The target is a TadE-like domain-containing protein from Micrococcaceae, possibly just one domain of it. Its binding site runs along a helix that is greasy at one end and polar at the other, with strands alongside.

Target sequence: MFLAMVQLALVLHVRNTVADAASSAARYGALADRTAQDAEERARLLIESALGTDYTQDVSASVSTVDGAPVLTVSVTSPLPVLGLFGPGRALEMSGHAVIER

The starting design, a 77-residue minibinder, met this site with two helices: SPHPSPPEARLKLRIVAYIVRLVTREVANRAARIIERVREDPGNPVVEREAREQLEDLELQLILVLTLAREVVEEAQ

A model of the two together, with the target as the first chain:
């Protein structure tokens, strides 16, 4: 159980960091003078600063309509520091959303 | 038993206490920010739905951490 808890702590730290960065980047990109590309750059900066360049393998931002409102979605795919139970090559995908104000 | 516990078990328990403290602090800080976002934009259904989903995820993270911590404590006995 001990090794599983150490692995969980690492996974949760990455998960929470990436999720918070995606959400923050979506809110940034949803500002009136910002774009989806600005959100992508913001997410990369936040995650690279916190975790390093290996954790921004796939960052994308897109606009869709949810219940009649334009919504910016930022999605990030990051590697997990996976040991033992999951095997190598597992990835984490987290998304953040923000309503675009015009 | 009057004999001391193995030093390895005591070290593992100390590390577990540290991990619980770190995860709980991270969860608390994130939860506070999520609640502040809702307070800044009250009545916005997109913001409220996202906040609910994020808080539910944080709740599950705490449950997992505490469940594993309890199991490590049980193994040390």
């Amino acid at each position: 159980m001990f090794l599983a808890m150490v692995q969980l702590a690492l996974v949760l730290h990455v998960r929470n960091t990436v999720a918070d960065a995606a959400s923050s980047a979506a809110r940034y990109g949803a500002l009136a003078d910002r774009t989806a590309q600005d959100a992508e750059e913001r997410a990369r900066l936040l995650i690279e600063s916190a975790l390093g360049t290996d954790y921004t393998q796939d960052v994308s931002a897109s606009v869709s309509t949810v219940d009649g409102a334009p919504v910016l979605t930022v999605s990030v795919t990051s590697p997990l520091p996976v040991l033992g139970l999951f095997g190598p090559g597992r990835a984490l995908e987290m998304s953040g959303h923000a309503v675009i104000e015009r | 038993s009057p004999h001391p516990s193995p030093p390895e078990a005591r070290l593992k328990l100390r590390i577990v206490a540290y991990i619980v403290r770190l995860v709980t602090r991270e969860v608390a800080n994130r939860a506070a920010r999520i609640i502040e976002r809702v307070r800044e934009d009250p009545g916005n259904p997109v913001v409220e739905r996202e906040a609910r989903e994020q808080l539910e995820d944080l709740e599950l993270q705490l449950i997992l951490v505490l469940t594993l911590a309890r199991e490590v404590v049980e193994e040390a006995q």

Every structure and binding outcome here was computed, and none was measured in an assay. All mutations were made in the binder, each variant building on the best design so far.

The first variant combined Q61Y and A69I. Q61 had touched target L12 and hydrogen-bonded to target N16, while A69 rested against target M5. Computed binding went down sharply, and the complex could not be modelled reliably. Either larger side chain may have crowded the interface.

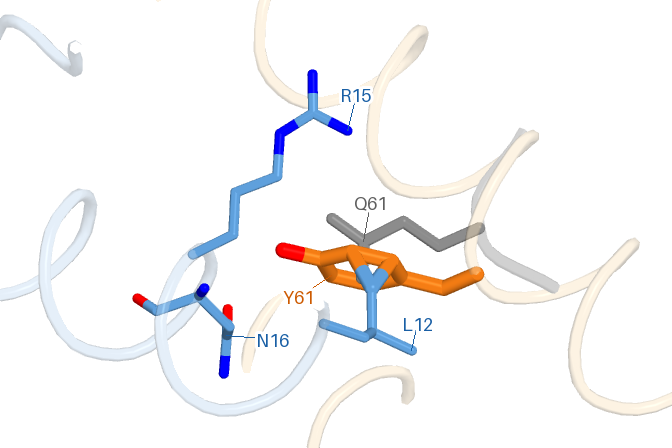
Q61Y beside target L12, R15 and N16, with the old side chain gray, the new one orange and target residues blue. Here and below, any dashes link polar atoms that lie close in one sampled model; some don't hold up in repeat predictions, and the text doesn't count them.

Next came K12L and E26H. K12 had leaned on target F2, and E26 had hydrogen-bonded to target H13. The pair was predicted to be very harmful. With no dependable structure, loss of the H13 bond was only a possible explanation.

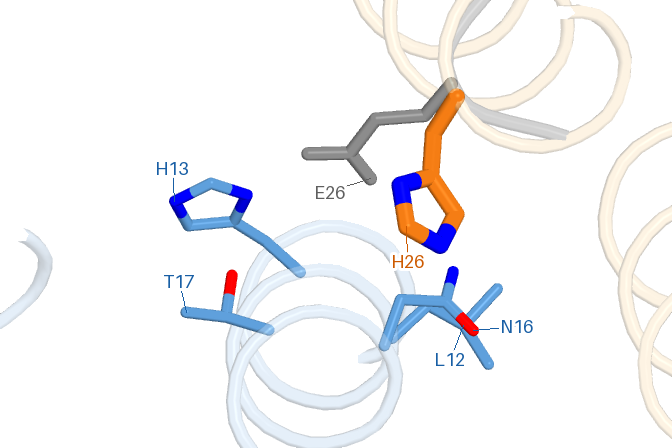
E26H, laid onto the earlier design's pose, near target L12, H13, N16 and T17.

A69K and E75D changed residues that touched target M5 and M1, respectively. This variant was predicted to bind more weakly, and its placement was uncertain. A charged lysine may have been a poor fit beside the greasy methionine, though the shorter aspartate could also have mattered.

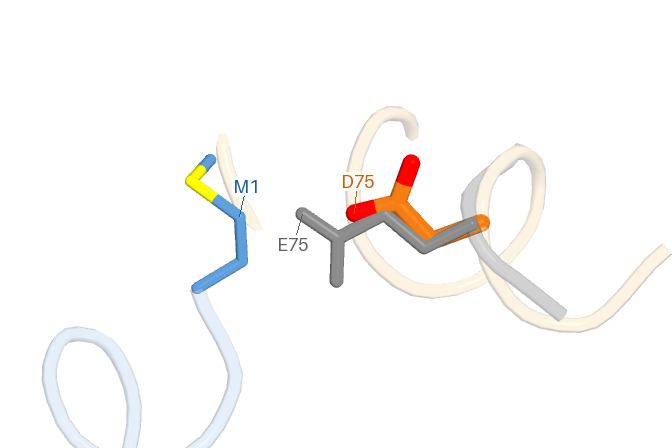
E75D beside target M1.

E26T replaced the partner of target H13, while V65T replaced a valine that only grazed target M5, L8 and L12. Computed binding fell steeply, leaving no trustworthy model. Threonine may have been too short at the first position or too polar at the second.

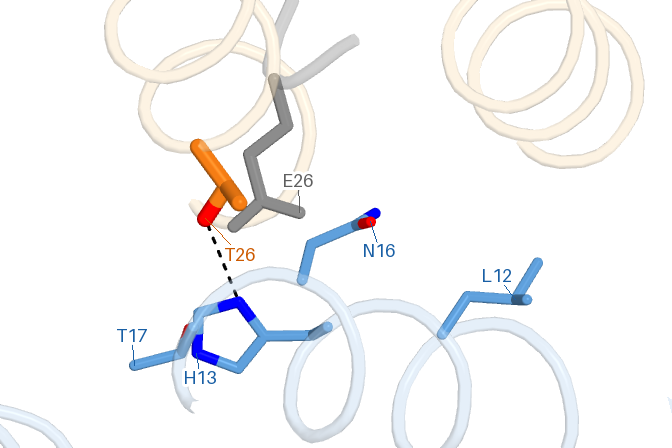
E26T near target L12, H13, N16 and T17.

V65F changed that same loosely fitting valine on its own. It was predicted to be helpful and was kept. The phenylalanine packed against target M5, L8, A9 and L12, apparently filling a hydrophobic space that valine could hardly reach. Binder V72 also gained contact with target F2 and M5, although binder I19 lost target V6.

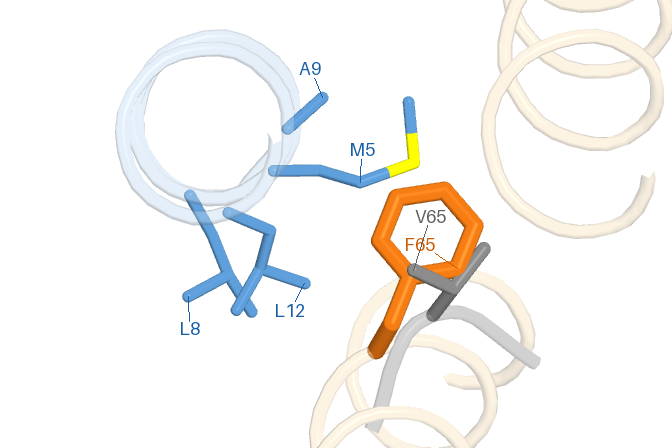
V65F among target M5, L8, A9 and L12.

On that background, D57T changed an aspartate salt-bridged to target R15, and E75K changed a glutamate lying against target M1. Predicted binding was far weaker, with no reliable arrangement of the two proteins. Threonine cannot form the salt bridge, a plausible cost, but the charge reversal at position 75 may have contributed.

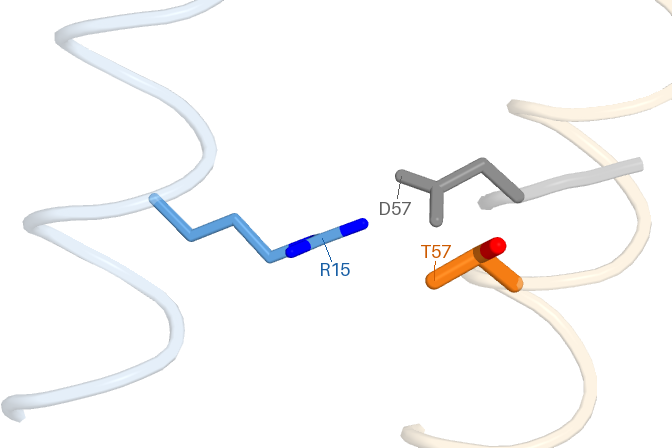
D57T beside target R15.

E56A and V72T followed. E56 had no consistent contact with the target, whereas V72 sat against target M1, F2 and M5. Computed binding went up, and both mutations were carried forward. Threonine, similar in shape to valine, kept those contacts and added a hydrogen bond to the backbone of target M1. Binder E75 bonded to that backbone too, and binder R37 and E40 picked up salt bridges to target D20 and R27. A56 remained uninvolved, so the new hydroxyl was an appealing explanation, but it was never tested alone.

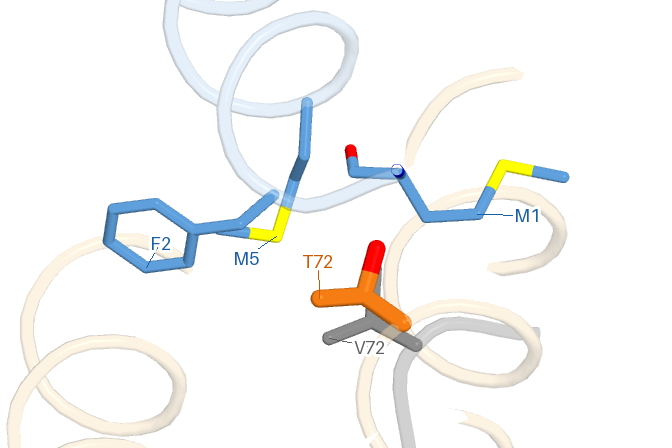
V72T with target M1, F2 and M5.

The next variant paired R37Y with Q54N. R37 had formed a salt bridge with target D20 but also pressed against the positively charged target R27, and Q54 had hydrogen-bonded to target S23. The variant was predicted to bind more tightly and became the best design so far. Y37 lay against target R27, N54 made no lasting contact, and binder R33 packed against target D20. Relief of the repulsion between arginines may have outweighed the lost polar bonds, though the mutations' shares were unresolved.

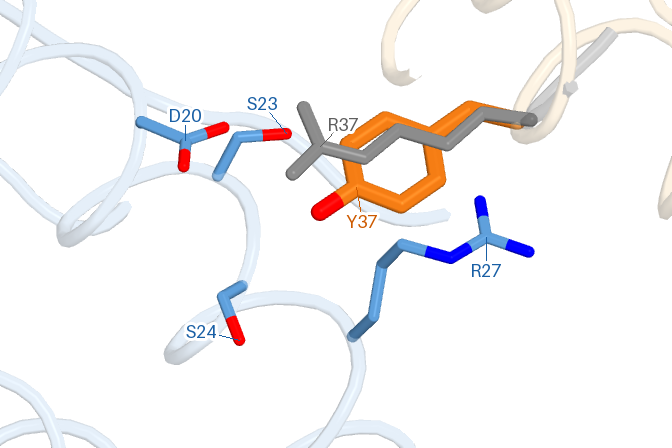
R37Y near target D20, S23, S24 and R27.

K12Q and V16A altered neighbours on the first helix. Both old residues touched target F2, and V16 also reached target M5. Computed binding rose, and the pair was retained. Q12 still met target F2, A16 kept only target M5, and binder E71 regained a contact with target M1 lost in the previous step. These contacts did not readily explain the gain.

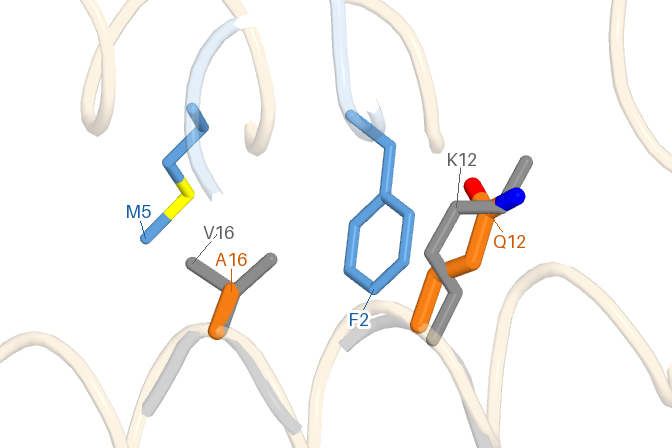
V16A and K12Q beside target F2 and M5.

L64I rearranged the branching of a second-helix side chain that rested on target L8. It was predicted to be harmless but offered no gain, so leucine stayed. Isoleucine only brushed target L8, suggesting that close packing from this position was dispensable.

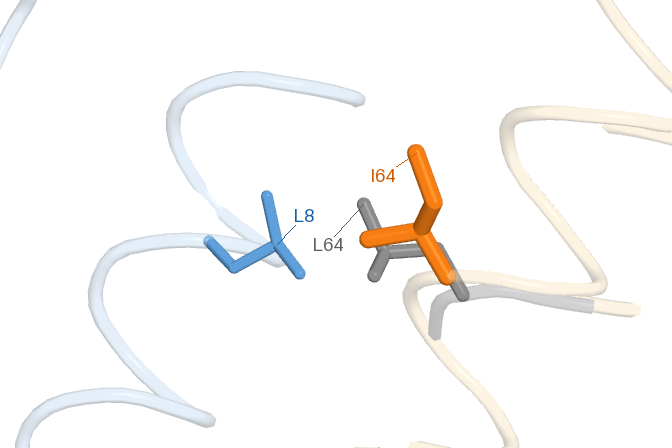
L64I beside target L8.

L64I then returned alongside E26R, changing the partners of target L8 and H13. Computed binding was essentially unchanged, and neither mutation was adopted. I64 again made only glancing contact, while arginine preserved both the packing and the hydrogen bond with target H13. Histidine can donate or accept hydrogen bonds, so reach may have mattered more than charge at position 26.

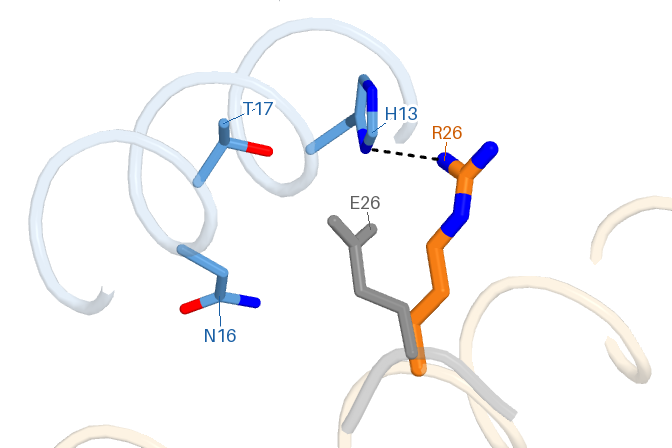
E26R near target H13, N16 and T17.

Y37Q replaced the ring lying on target R27, and V46M replaced a valine touching V71 and V99 on the target's strands. Together they were predicted to be harmful. Q37 kept target R27 and hydrogen-bonded to target S23, while M46 added target A98. Farther away, however, binder I19, L64 and T72 lost interactions with target M5, L8 and the M1 backbone. The local gains may have come at the price of a poorer fit at the greasy end.

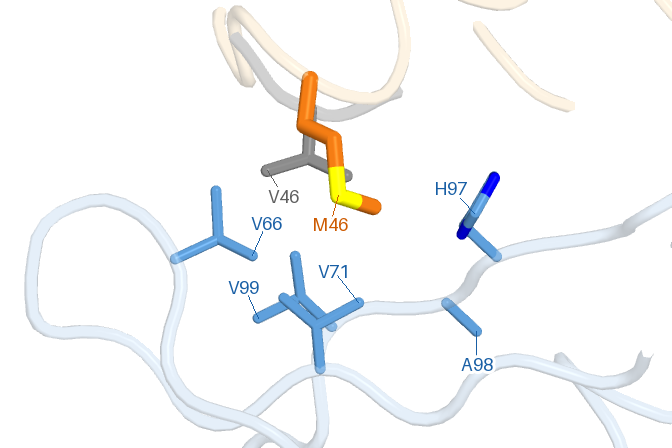
V46M among target V66, V71, H97, A98 and V99.

D57T was tried again, now with E75I, at the positions that met target R15 and M1. Computed binding went down. I75 still packed against the methionine, but T57 scarcely reached the arginine, and binder V46 lost target V71. The missing salt bridge was the likeliest cause, consistent with the earlier D57T variant.

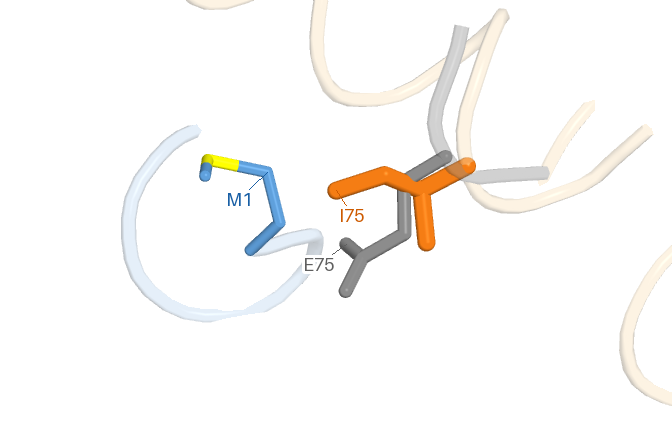
E75I beside target M1.

R30V and R33D changed the first-helix arginines that hydrogen-bonded to target N16 and formed a salt bridge with target D20, respectively. This variant was predicted to bind much more weakly. Valine hardly reached target N16, and D33 put a negative charge near target D20. The bridge from binder E40 to target R27 disappeared too. Losing polar partners while introducing repulsion probably accounted for the drop.

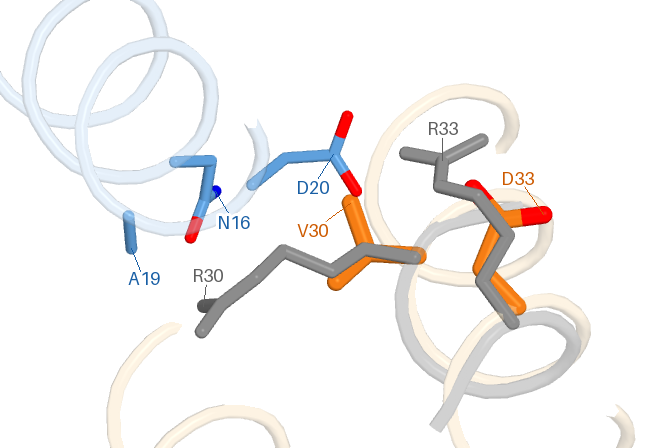
R30V and R33D near target N16, A19 and D20.

Q61Y was then tested alone, replacing the glutamine that touched target L12 and bonded to target N16. It was predicted to be harmful. Tyrosine packed against target L8, L12 and R15, but target N16 lost its hydrogen bonds from both binder positions 61 and 30, and binder F65 lost target L12. The ring seemed to disrupt more than it supplied.

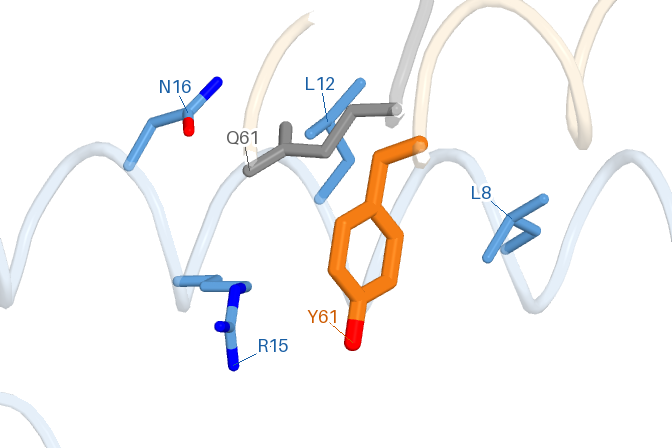
Q61Y among target L8, L12, R15 and N16.

F65V and E71V changed the ring nestled among target M5, L8, A9 and L12 and a glutamate touching target M1. Computed binding fell. The binder's new V71 still met target M1, but V65 retained only target L8, and binder T72 lost its hold on target M1. Together with the earlier single mutation, this suggested that position 65 benefited from hydrophobic bulk.

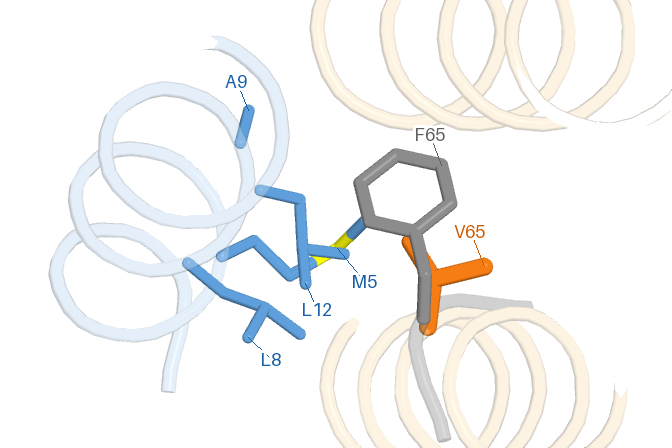
F65V among target M5, L8, A9 and L12.

Y37E and D57Y changed the residues that packed against target R27 and paired with the charge of target R15. Predicted binding was much weaker. E37 hydrogen-bonded to target S23 instead of pairing with R27, and Y57 touched target R15 without a salt bridge. Binder R30 also lost its bond to target N16, and binder V46 lost its strand contacts. The two target arginines apparently suited different partners.

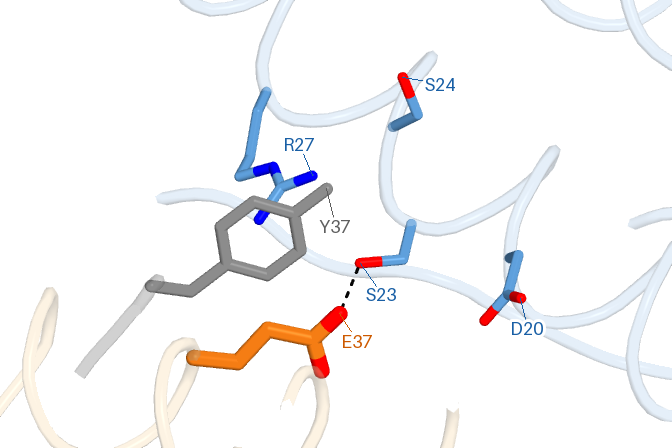
Y37E near target D20, S23, S24 and R27.

The best design overall carried K12Q, V16A, R37Y, Q54N, E56A, V65F and V72T. It was predicted to bind far more tightly than the start, with a confidently modelled interface.

Final sequence: SPHPSPPEARLQLRIAAYIVRLVTREVANRAARIIEYVREDPGNPVVEREARENLADLELQLILFLTLARETVEEAQ

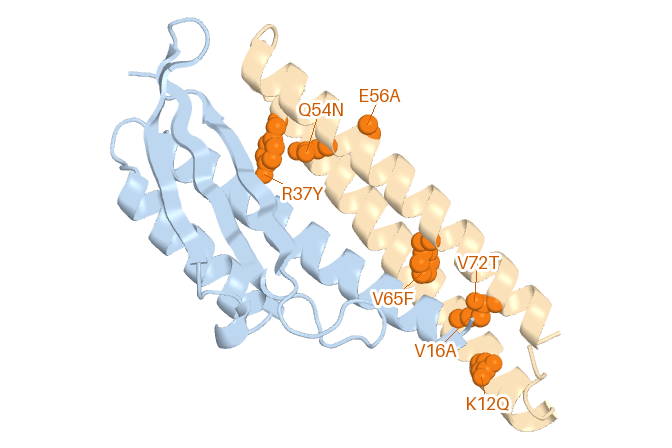
The whole final complex, with the target pale blue, the binder pale orange and side chains that differ from the start as orange spheres.

At the target's greasy end, the predictions favored a large hydrophobic side chain at binder position 65, where phenylalanine against target M5, L8, A9 and L12 was the only gain traced to a single mutation. Binder I15, I19, L68 and A69 supplied surrounding packing. Paired mutations gave softer support to glutamine at 12, a small residue at 16 and a threonine at 72 that could bond to the target's backbone.

Along the polar stretch, the predictions favored matched partners: binder Q61 and R30 for target N16, an acid at 57 for target R15, a base at 33 for target D20, and an uncharged aromatic at 37 for target R27. Binder position 26 tolerated either charge in a side chain long enough to bond to target H13, while binder V46 and E50 covered the strands. The changes to avoid were those that broke these salt bridges, brought like charges together, or added bulk at position 61 at the expense of hydrogen bonds.